The target is UPF0102 protein E7016_06750, from Pseudomonadota.

Target sequence: MKSYDSGKYAELMARIYFRIKGYRILKKNHKGRLKMPAGEVDFIATKNKTVIFVEVKKRQTITKARYAIKPAQQKRIINAAKLFIKQNPCFQNYNIRFDAVLVQFPFKIVHILNAWQE

Starting binder sequence: QDEEKRAYIRMLRMLLRNIRRYLFRFYNARRVLEPGDGYDPGDPRVEIIQFTPSQARRFQRLVERELRRMLREAMAQ

The predicted pose of the binder on its target:
């Protein structure tokens, strides 16, 4: 049980949390551990003319980490956001936000708005 | 790897058996987050999770549905 480490569960919890809070999920990316250096955001959501790029981190305990998103990963996510807006011009005038969601098994969630900025 | 898959299936079944108990305790208690729980309590960007009873029930139902889907997919491999 404790060796469960796929991240698939954590991403699911984060997305359901976002839906309950009124966000609309625009896109999901689940290929980050084996993928190219292009940006790796776990999902993209929108609410109130804001596009939010969300990184999900799973934790056995939340007490030890605020957001363990390394600067290199932050840069990759920012680059992915630029590409997403270029490919989806309808969001050109939206605010852009980068959030982190920490998930402690089984159901504890911490949402950190504006966890990093361009 | 078959052992990793079996452990994953066991976890999903355990979550389904206990989800009502877990969610009721976590979200009904209003003590979901403490200072030092992986966030800066002085940071205004941190949102403490608060569900109304209606939202908590919706959260539980959606989580149950998705866990059953994940279980079906894992067992079909």
């Amino acid at each position: 049980m404790k060796s469960y480490d796929s991240g698939k569960y954590a991403e699911l919890m984060a997305r359901i949390y976002f839906r309950i809070k009124g966000y609309r999920i625009l896109k999901k990316n689940h290929k980050g551990r084996l993928k190219m250096p292009a940006g790796e955001v776990d999902f993209i959501a929108t609410k109130n003319k804001t596009v939010i790029f969300v990184e999900v981190k799973k934790r056995q305990t939340i007490t030890k980490a605020r957001y363990a998103i390394k600067p290199a990963q932050q840069k990759r996510i920012i680059n992915a956001a630029k590409l997403f807006i270029k490919q989806n011009p309808c969001f050109q005038n939206y605010n852009i936000r980068f959030d982190a969601v920490l998930v402690q098994f089984p159901f504890k969630i911490v949402h950190i708005l504006n966890a990093w900025q361009e | 790897q078959d052992e990793e898959k079996r452990a994953y299936i066991r976890m999903l079944r355990m979550l389904l058996r206990n989800i009502r108990r877990y969610l009721f305790r976590f979200y009904n208690a209003r003590r979901v987050l403490e200072p030092g729980d992986g966030y800066d309590p002085g940071d205004p960007r941190v949102e403490i999770i608060q569900f109304t009873p209606s939202q908590a029930r919706r959260f539980q139902r959606l989580v149950e549905r998705e866990l059953r889907r994940m279980l079906r997919e894992a067992m079909a491999q």

All structures and effects here are computed rather than measured, with each variant judged by comparing its predicted interface with that of the running best.

Asp37Leu/Glu47Gln is predicted to be neutral, so the starting design remains the running best. Both replacements remove a negative charge from binder loops. Position 37 trades a salt bridge with the target's Lys108 for nonpolar contact with its Ile62, while the binder's Glu34 takes over the bridge, which may cushion the loss. Position 47 gives up backbone hydrogen bonding to the target's His111 and rests against its Leu113.

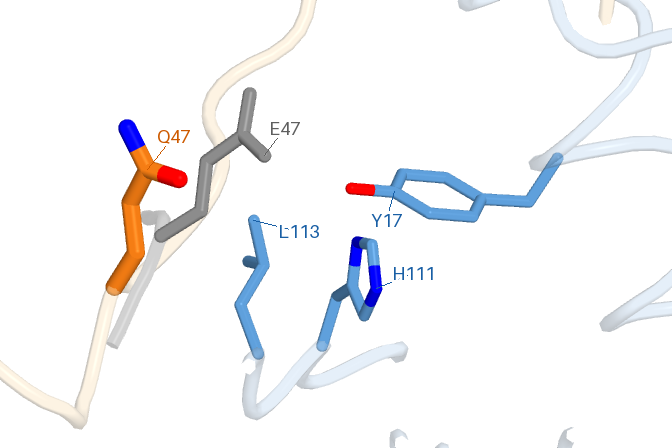
Glu47Gln is shown near the target's Tyr17, His111 and Leu113, with the old side chain gray, the new one orange and target residues blue. Here and below, any dashes link polar atoms that lie close in one sampled model; the text follows the consensus of the predictions, so the two can differ.

Tyr27Thr/Val63Leu outperforms in silico and becomes the running best. Position 27, in the binder's strand, has no lasting target contact with either side chain. In the second helix, Val63 meets the target's Met13 and Ile16, and the longer leucine also reaches its Leu12 and Phe107. Fuller coverage of this hydrophobic patch is a plausible cause, though the two replacements are not separated.

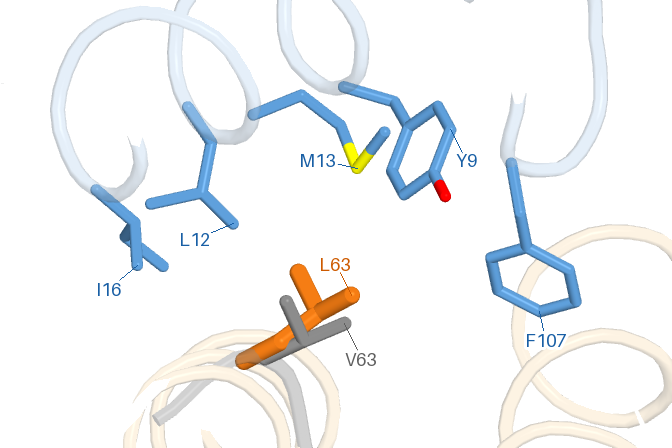
Val63Leu is shown with the target's Tyr9, Leu12, Met13, Ile16 and Phe107.

Lys5Tyr/Gln55Val is predicted to impair binding and is dropped. Position 5, in the first helix, lies against the target's Tyr4 before and after. In the second helix, Gln55 leans on the target's Ile20, which the shorter valine only grazes. The binder's nearby Phe51 also loses Ile20, and its Gln50 loses a hydrogen bond to the target's Lys21, suggesting that this end of the interface loosens.

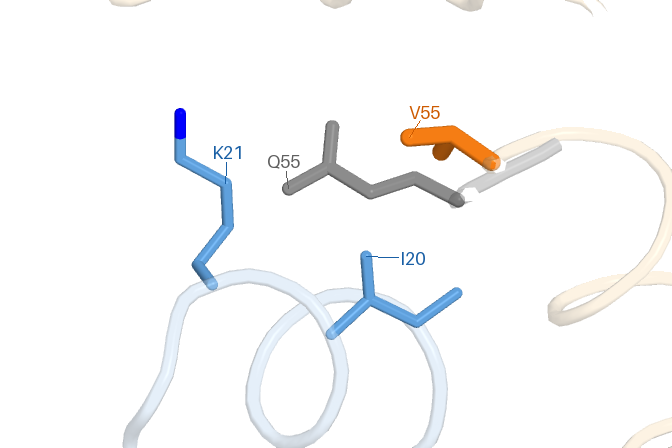
Gln55Val is shown beside the target's Ile20 and Lys21.

Lys5Arg/Ala29Arg makes no appreciable difference in the prediction and is not kept. Arginine preserves lysine's charge, long side chain and contact with the target's Tyr4. Strand position 29 does not engage the target steadily as either residue, and the binder's Leu23 slips off the target's Phe107 without apparent cost.

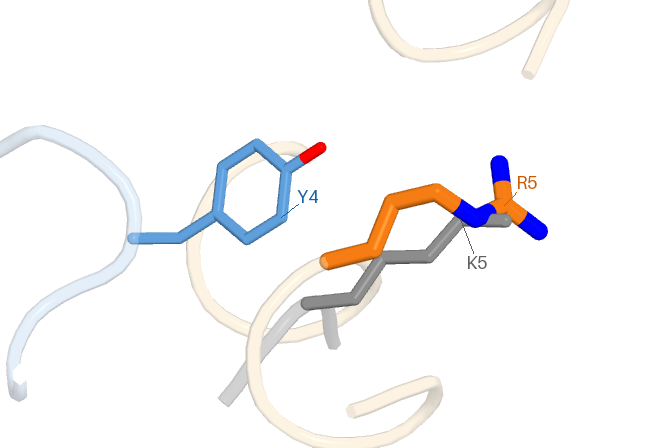
Lys5Arg is shown next to the target's Tyr4.

With Leu15Val/Tyr39Arg, the binder is about as likely to bind, by the model, and the running best stands. In the first helix, the smaller Val15 loses the target's Pro106 but keeps its Tyr9, Phe105 and Phe107, so most of the hydrophobic contact survives. Loop residue 39 lets go of the target's Tyr67 and Val110, which seem dispensable as partners in this pose.

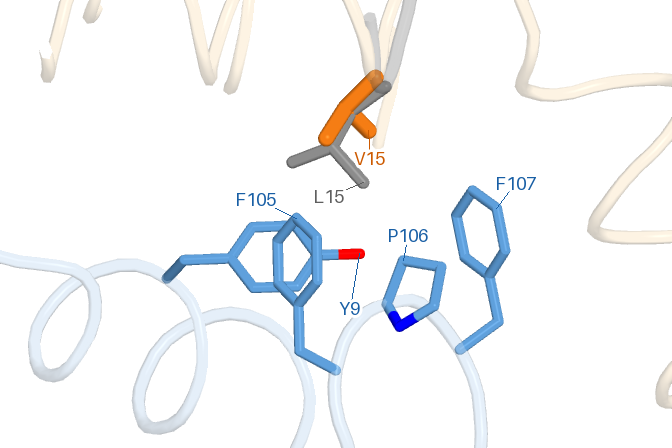
Leu15Val is shown among the target's Tyr9, Phe105, Pro106 and Phe107.

Arg25Glu/Gly38Glu comes out level in the prediction and is set aside. The charge reversal at loop position 25 involves no steady target contact. Where Gly38 only skims the target's Thr63 and Lys64, glutamate settles against the former and forms a backbone hydrogen bond with the latter. Losses elsewhere, including the binder's Leu23 from the target's Phe107, may offset this.

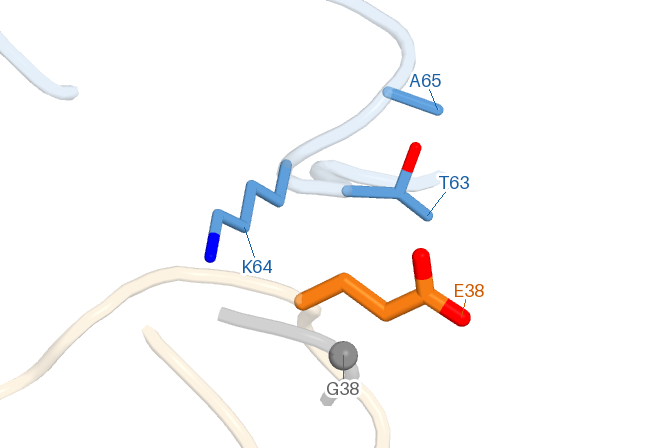
Gly38Glu is shown with the target's Thr63, Lys64 and Ala65.

Phe59Asn/Ala74Glu is predicted to be strongly deleterious and is discarded. The model cannot place this binder with confidence, so only the old contacts are informative. Both sites are in the second helix, where Ala74 hardly reaches the target's Tyr4 but Phe59 spans its Met13, Ile16, Tyr17 and Ile20. Putting a small polar amide on that nonpolar surface is the likelier cause.

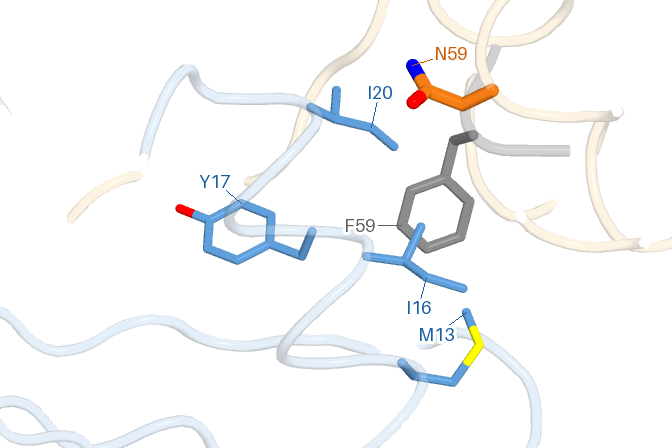
The site of Phe59Asn is shown with the target's Met13, Ile16, Tyr17 and Ile20.

Glu47Gln/Leu67Ile performs on a par with the running best in silico and is not adopted. Residue 47 loses side-chain hydrogen bonds to the target's Tyr17 and His111, but keeps backbone pairing with His111 and gains contact with Leu113. In the second helix, isoleucine covers the target's Tyr9 as its isomer leucine does.

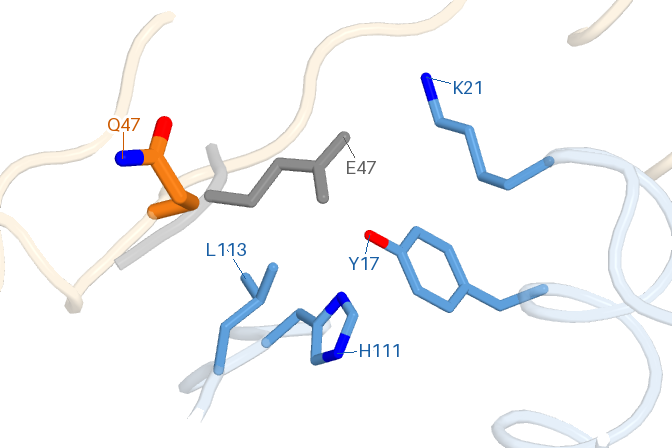
Glu47Gln is shown with the target's Tyr17, Lys21, His111 and Leu113.

For Leu23Pro/Tyr39Phe the predicted effect is neutral, and the running best is unchanged, although the pose shifts. Proline at loop position 23 leaves the target's Phe107, which the binder's Asn18 and Phe24 now contact. Residue 39, without its hydroxyl, moves from the target's Tyr67 and Val110 to its Ala100, Ile112 and Ala115. The binder's Arg45 and Glu47 lose their backbone pairing with the target's Leu113 and His111, so gains and losses may cancel.

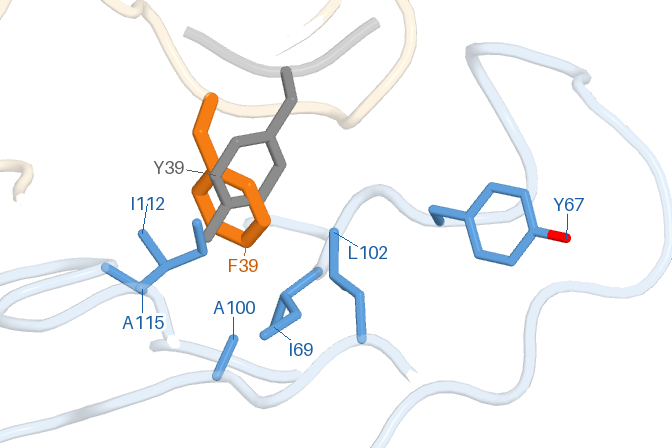
Tyr39Phe is shown near the target's Tyr67, Ala100, Ile112 and Ala115, with the old binder overlaid on the new pose.

Glu4Ala/Tyr8Phe leaves predicted binding much the same and is passed over. In the first helix, position 4 is marginal to the target's Tyr4 either way. Phe8 retains tyrosine's contacts with the target's Tyr4 and Asp5, suggesting that the hydroxyl adds little.

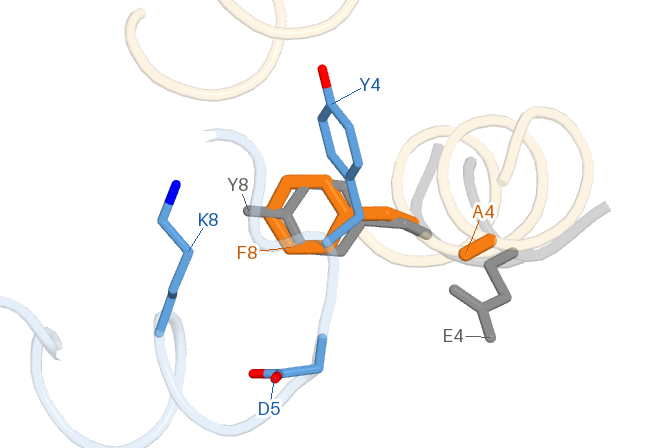
Glu4Ala and Tyr8Phe are shown with the target's Tyr4, Asp5 and Lys8.

Leu23Pro/Asn28Ala comes out ahead in the prediction and becomes the running best. The pose shifts again, with Pro23 yielding the target's Phe107 to the binder's Asn18 and Phe24. Strand residue 28, previously without steady contact, now brushes the target's Tyr17, His111 and Leu113. The binder's Arg45 and Glu47 again lose their backbone pairing, but this time its Ala29 pairs with the target's His111. A small residue at 28 may let the strands approach, though the proline's share is unknown.

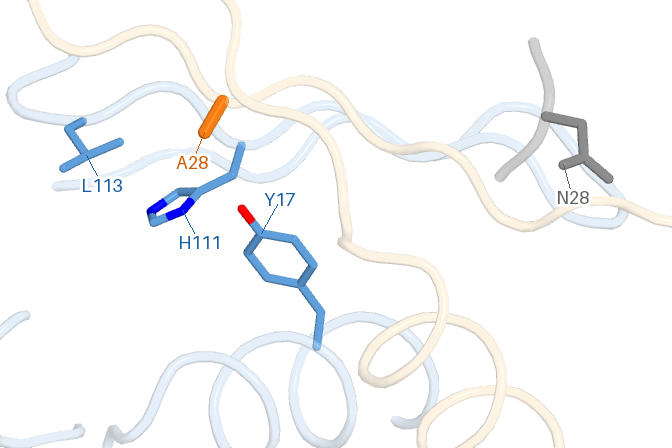
Asn28Ala is shown near the target's Tyr17, His111 and Leu113, with the old binder overlaid on the new pose.

Leu15Asn/Leu63Val is far less likely to bind, by the model, and is rejected. Asn15 keeps the target's Tyr9 but loses its Phe105, Pro106 and Phe107. Val63 keeps the target's Tyr9 and Ile16 but loses its Leu12, Met13 and Phe107. Both binder helices thus withdraw from the same hydrophobic patch. The earlier tolerance of Val15 suggests that polarity matters more than size there, but the shortening at 63 could contribute too.

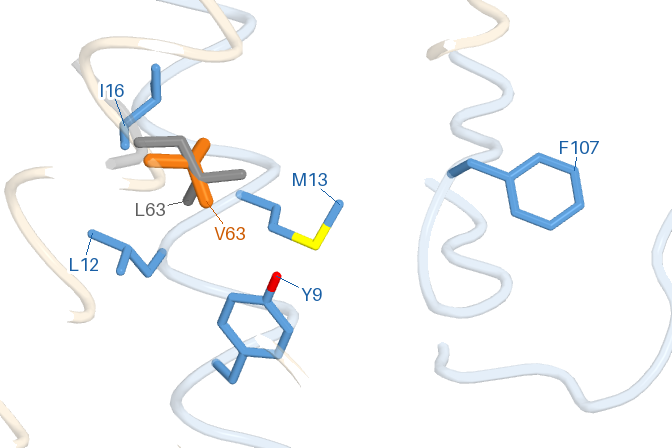
Leu63Val is shown with the target's Tyr9, Leu12, Met13, Ile16 and Phe107.

Tyr39Trp/Glu73Trp neither outperforms nor underperforms in silico, and is not retained. Tyr39 makes backbone hydrogen bonds with the target's Ala65 and sits on its Val110 and Ile112, whereas the bulkier tryptophan only skims its Ala65 and Tyr67. Late in the second helix, Trp73 reaches the target's Lys2 and Tyr4, where glutamate had no steady partner, perhaps compensating.

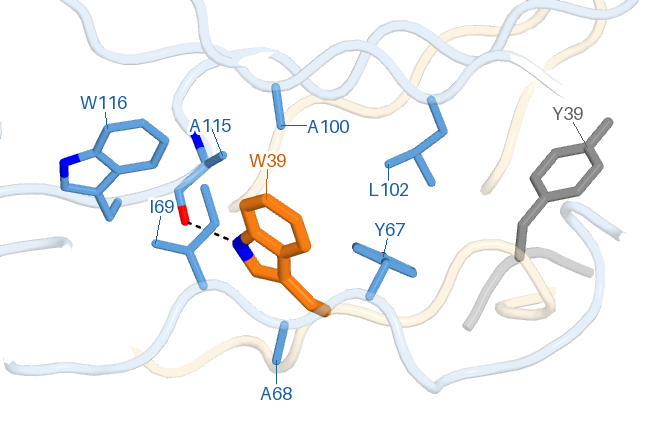
Tyr39Trp is shown near the target's Tyr67, Ala100, Leu102 and Ala115, with the old binder overlaid on the new pose.

Ala29Leu/Gln55Val comes out behind in the prediction and is dropped. Ala29 pairs through its backbone with the target's His111 and Leu113, and leucine exchanges this for contact with its Val110, possibly because the larger side chain disturbs the strand alignment. Val55 again largely loses the target's Ile20, as does the binder's Phe51. Both variants carrying Gln55Val fall behind, so position 29 cannot take the blame alone.

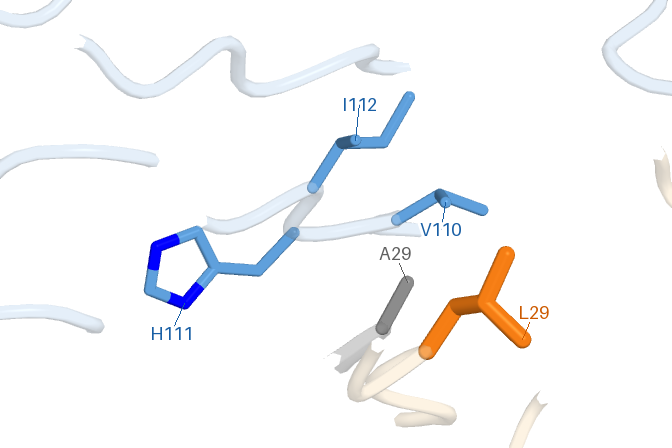
Ala29Leu is shown with the target's Val110, His111 and Ile112.

Leu15Val/Phe59Tyr underperforms in silico, leaving the running best in place. Val15 again loses the target's Pro106. Tyr59 stays on the target's Ile16, Tyr17 and Ile20, adds its Ile109 and hydrogen-bonds to the backbone of its Met13, while the binder's Leu63 loses Met13. Since Val15 was tolerated in an earlier pose, the likelier problem is a hydroxyl intruding on a hydrophobic site, despite the new bond.

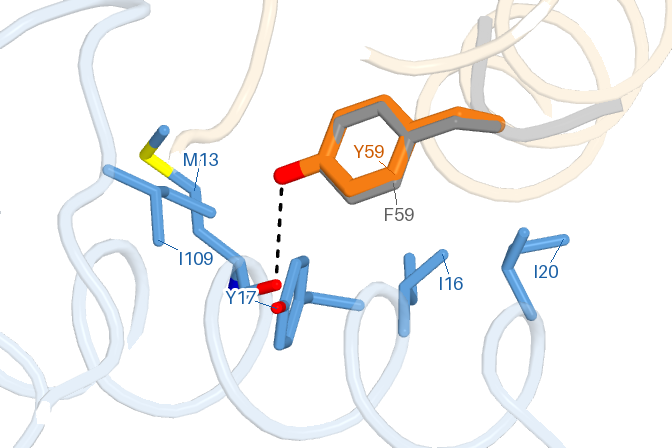
Phe59Tyr is shown with the target's Met13, Ile16, Tyr17, Ile20 and Ile109.

Arg31Ile/Gly38Glu is predicted to improve binding and becomes the running best. Arg31 only brushes the target's Leu113 and Asn114, whereas isoleucine, whose branched side chain favors strands, lies against its Ile112 and pairs through the backbone with its His111 and Leu113. The binder's Thr27 now pairs with the target's Phe107, and Phe26 takes over from Tyr22 and Phe24 against that ring. Position 38 remains peripheral, near the target's Tyr67, so extended strand pairing is the more plausible explanation.

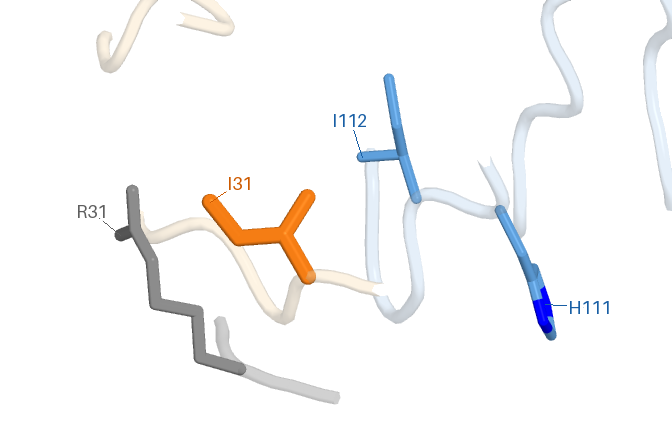
Arg31Ile is shown beside the target's His111 and Ile112, with the old binder overlaid on the new pose.

Glu4Ala/Lys5Arg is predicted to be neutral and is not carried forward. Position 4 still scarcely meets the target's Tyr4, and arginine at 5 rests on that ring as lysine does. This end of the first helix seems permissive.

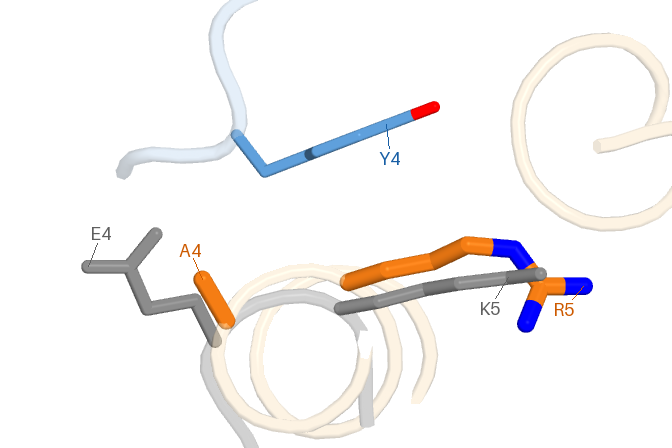
Glu4Ala and Lys5Arg are shown next to the target's Tyr4.

Arg25Glu/Asp37Leu is less likely to bind, by the model, and is set aside. Arg25 only grazes the target's Phe107, while Glu25 forms a salt bridge with its Lys108 and backbone bonds with its Phe107 and Ile109. However, the binder's Phe26 and Thr27 lose the target's Phe107, and Ala28 loses the target's Tyr17. Position 37 remains marginal, drifting from the target's Tyr67 to its Ala115. Each replacement appeared earlier in a neutral variant, so the cost may come from disturbing the current strand alignment.

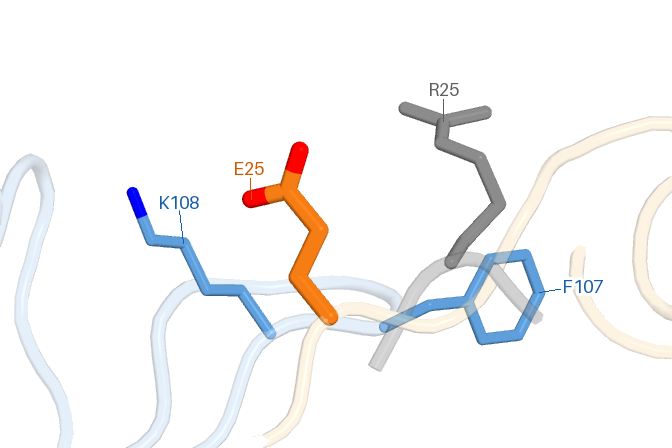
Arg25Glu is shown with the target's Phe107 and Lys108, with the old binder overlaid on the new pose.

Phe51Tyr/Gln77Glu ends up even in the prediction and is not kept. Loop residue 51 holds on to the target's Ile20 but loses its Tyr17, and terminal residue 77 stays at the fringe, near the target's Tyr4. The binder's Phe26 and Thr27 lose the target's Phe107 here too, with Phe24 and Leu63 stepping in. The contacts do not clearly explain why that loss is tolerated this time.

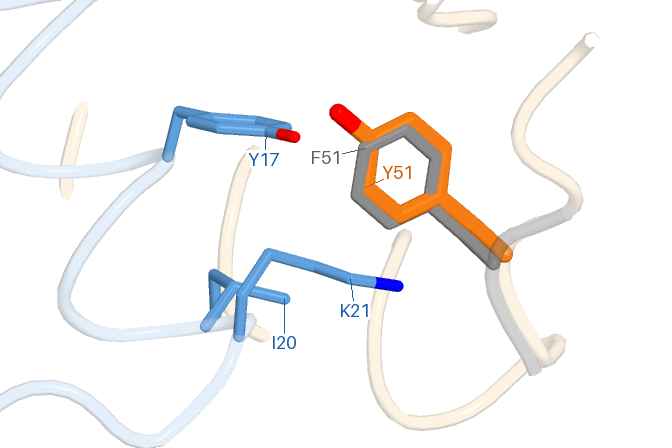
Phe51Tyr is shown with the target's Tyr17, Ile20 and Lys21.

The overall best design carries Leu23Pro/Tyr27Thr/Asn28Ala/Arg31Ile/Gly38Glu/Val63Leu. It comes out far ahead of the start in the prediction, with a confidently modelled interface.

Final binder sequence: QDEEKRAYIRMLRMLLRNIRRYPFRFTAARIVLEPGDEYDPGDPRVEIIQFTPSQARRFQRLLERELRRMLREAMAQ

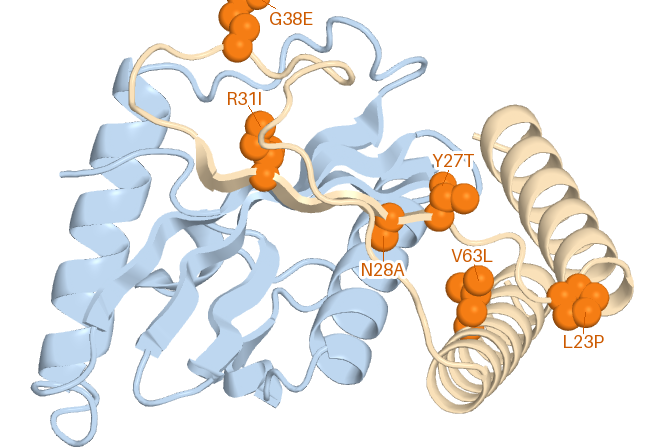
The whole final complex is shown with the target pale blue, the binder pale orange and side chains that differ from the start as orange spheres.

The predictions favor a binder that covers the hydrophobic surface formed by the target's Tyr9, Leu12, Met13, Ile16, Tyr17, Ile20, Phe105 and Phe107. On the binder, that means phenylalanine at 59, leucine at 63 and an aliphatic residue, preferably leucine, at 15. Phe51 and a side chain as long as glutamine at 55 cover the target's Ile20.

They also favor backbone pairing along the target's strand, from Phe107 to Leu113. Binder residues 27 to 33 supply it, with threonine at 27, small alanines at 28 and 29, and isoleucine at 31 against the target's Ile112, preceded by Pro23 in the loop. Binder positions 4, 39, 73 and 77 appear more forgiving.

The replacements to avoid are polar ones at binder positions 15 and 59, including tyrosine at 59, valine at 55 or 63, and bulk at 29 once the strands are paired. An added salt bridge or hydrogen bond does not by itself bring a predicted gain. Because every replacement was tested in a pair, these preferences for single positions remain inferences.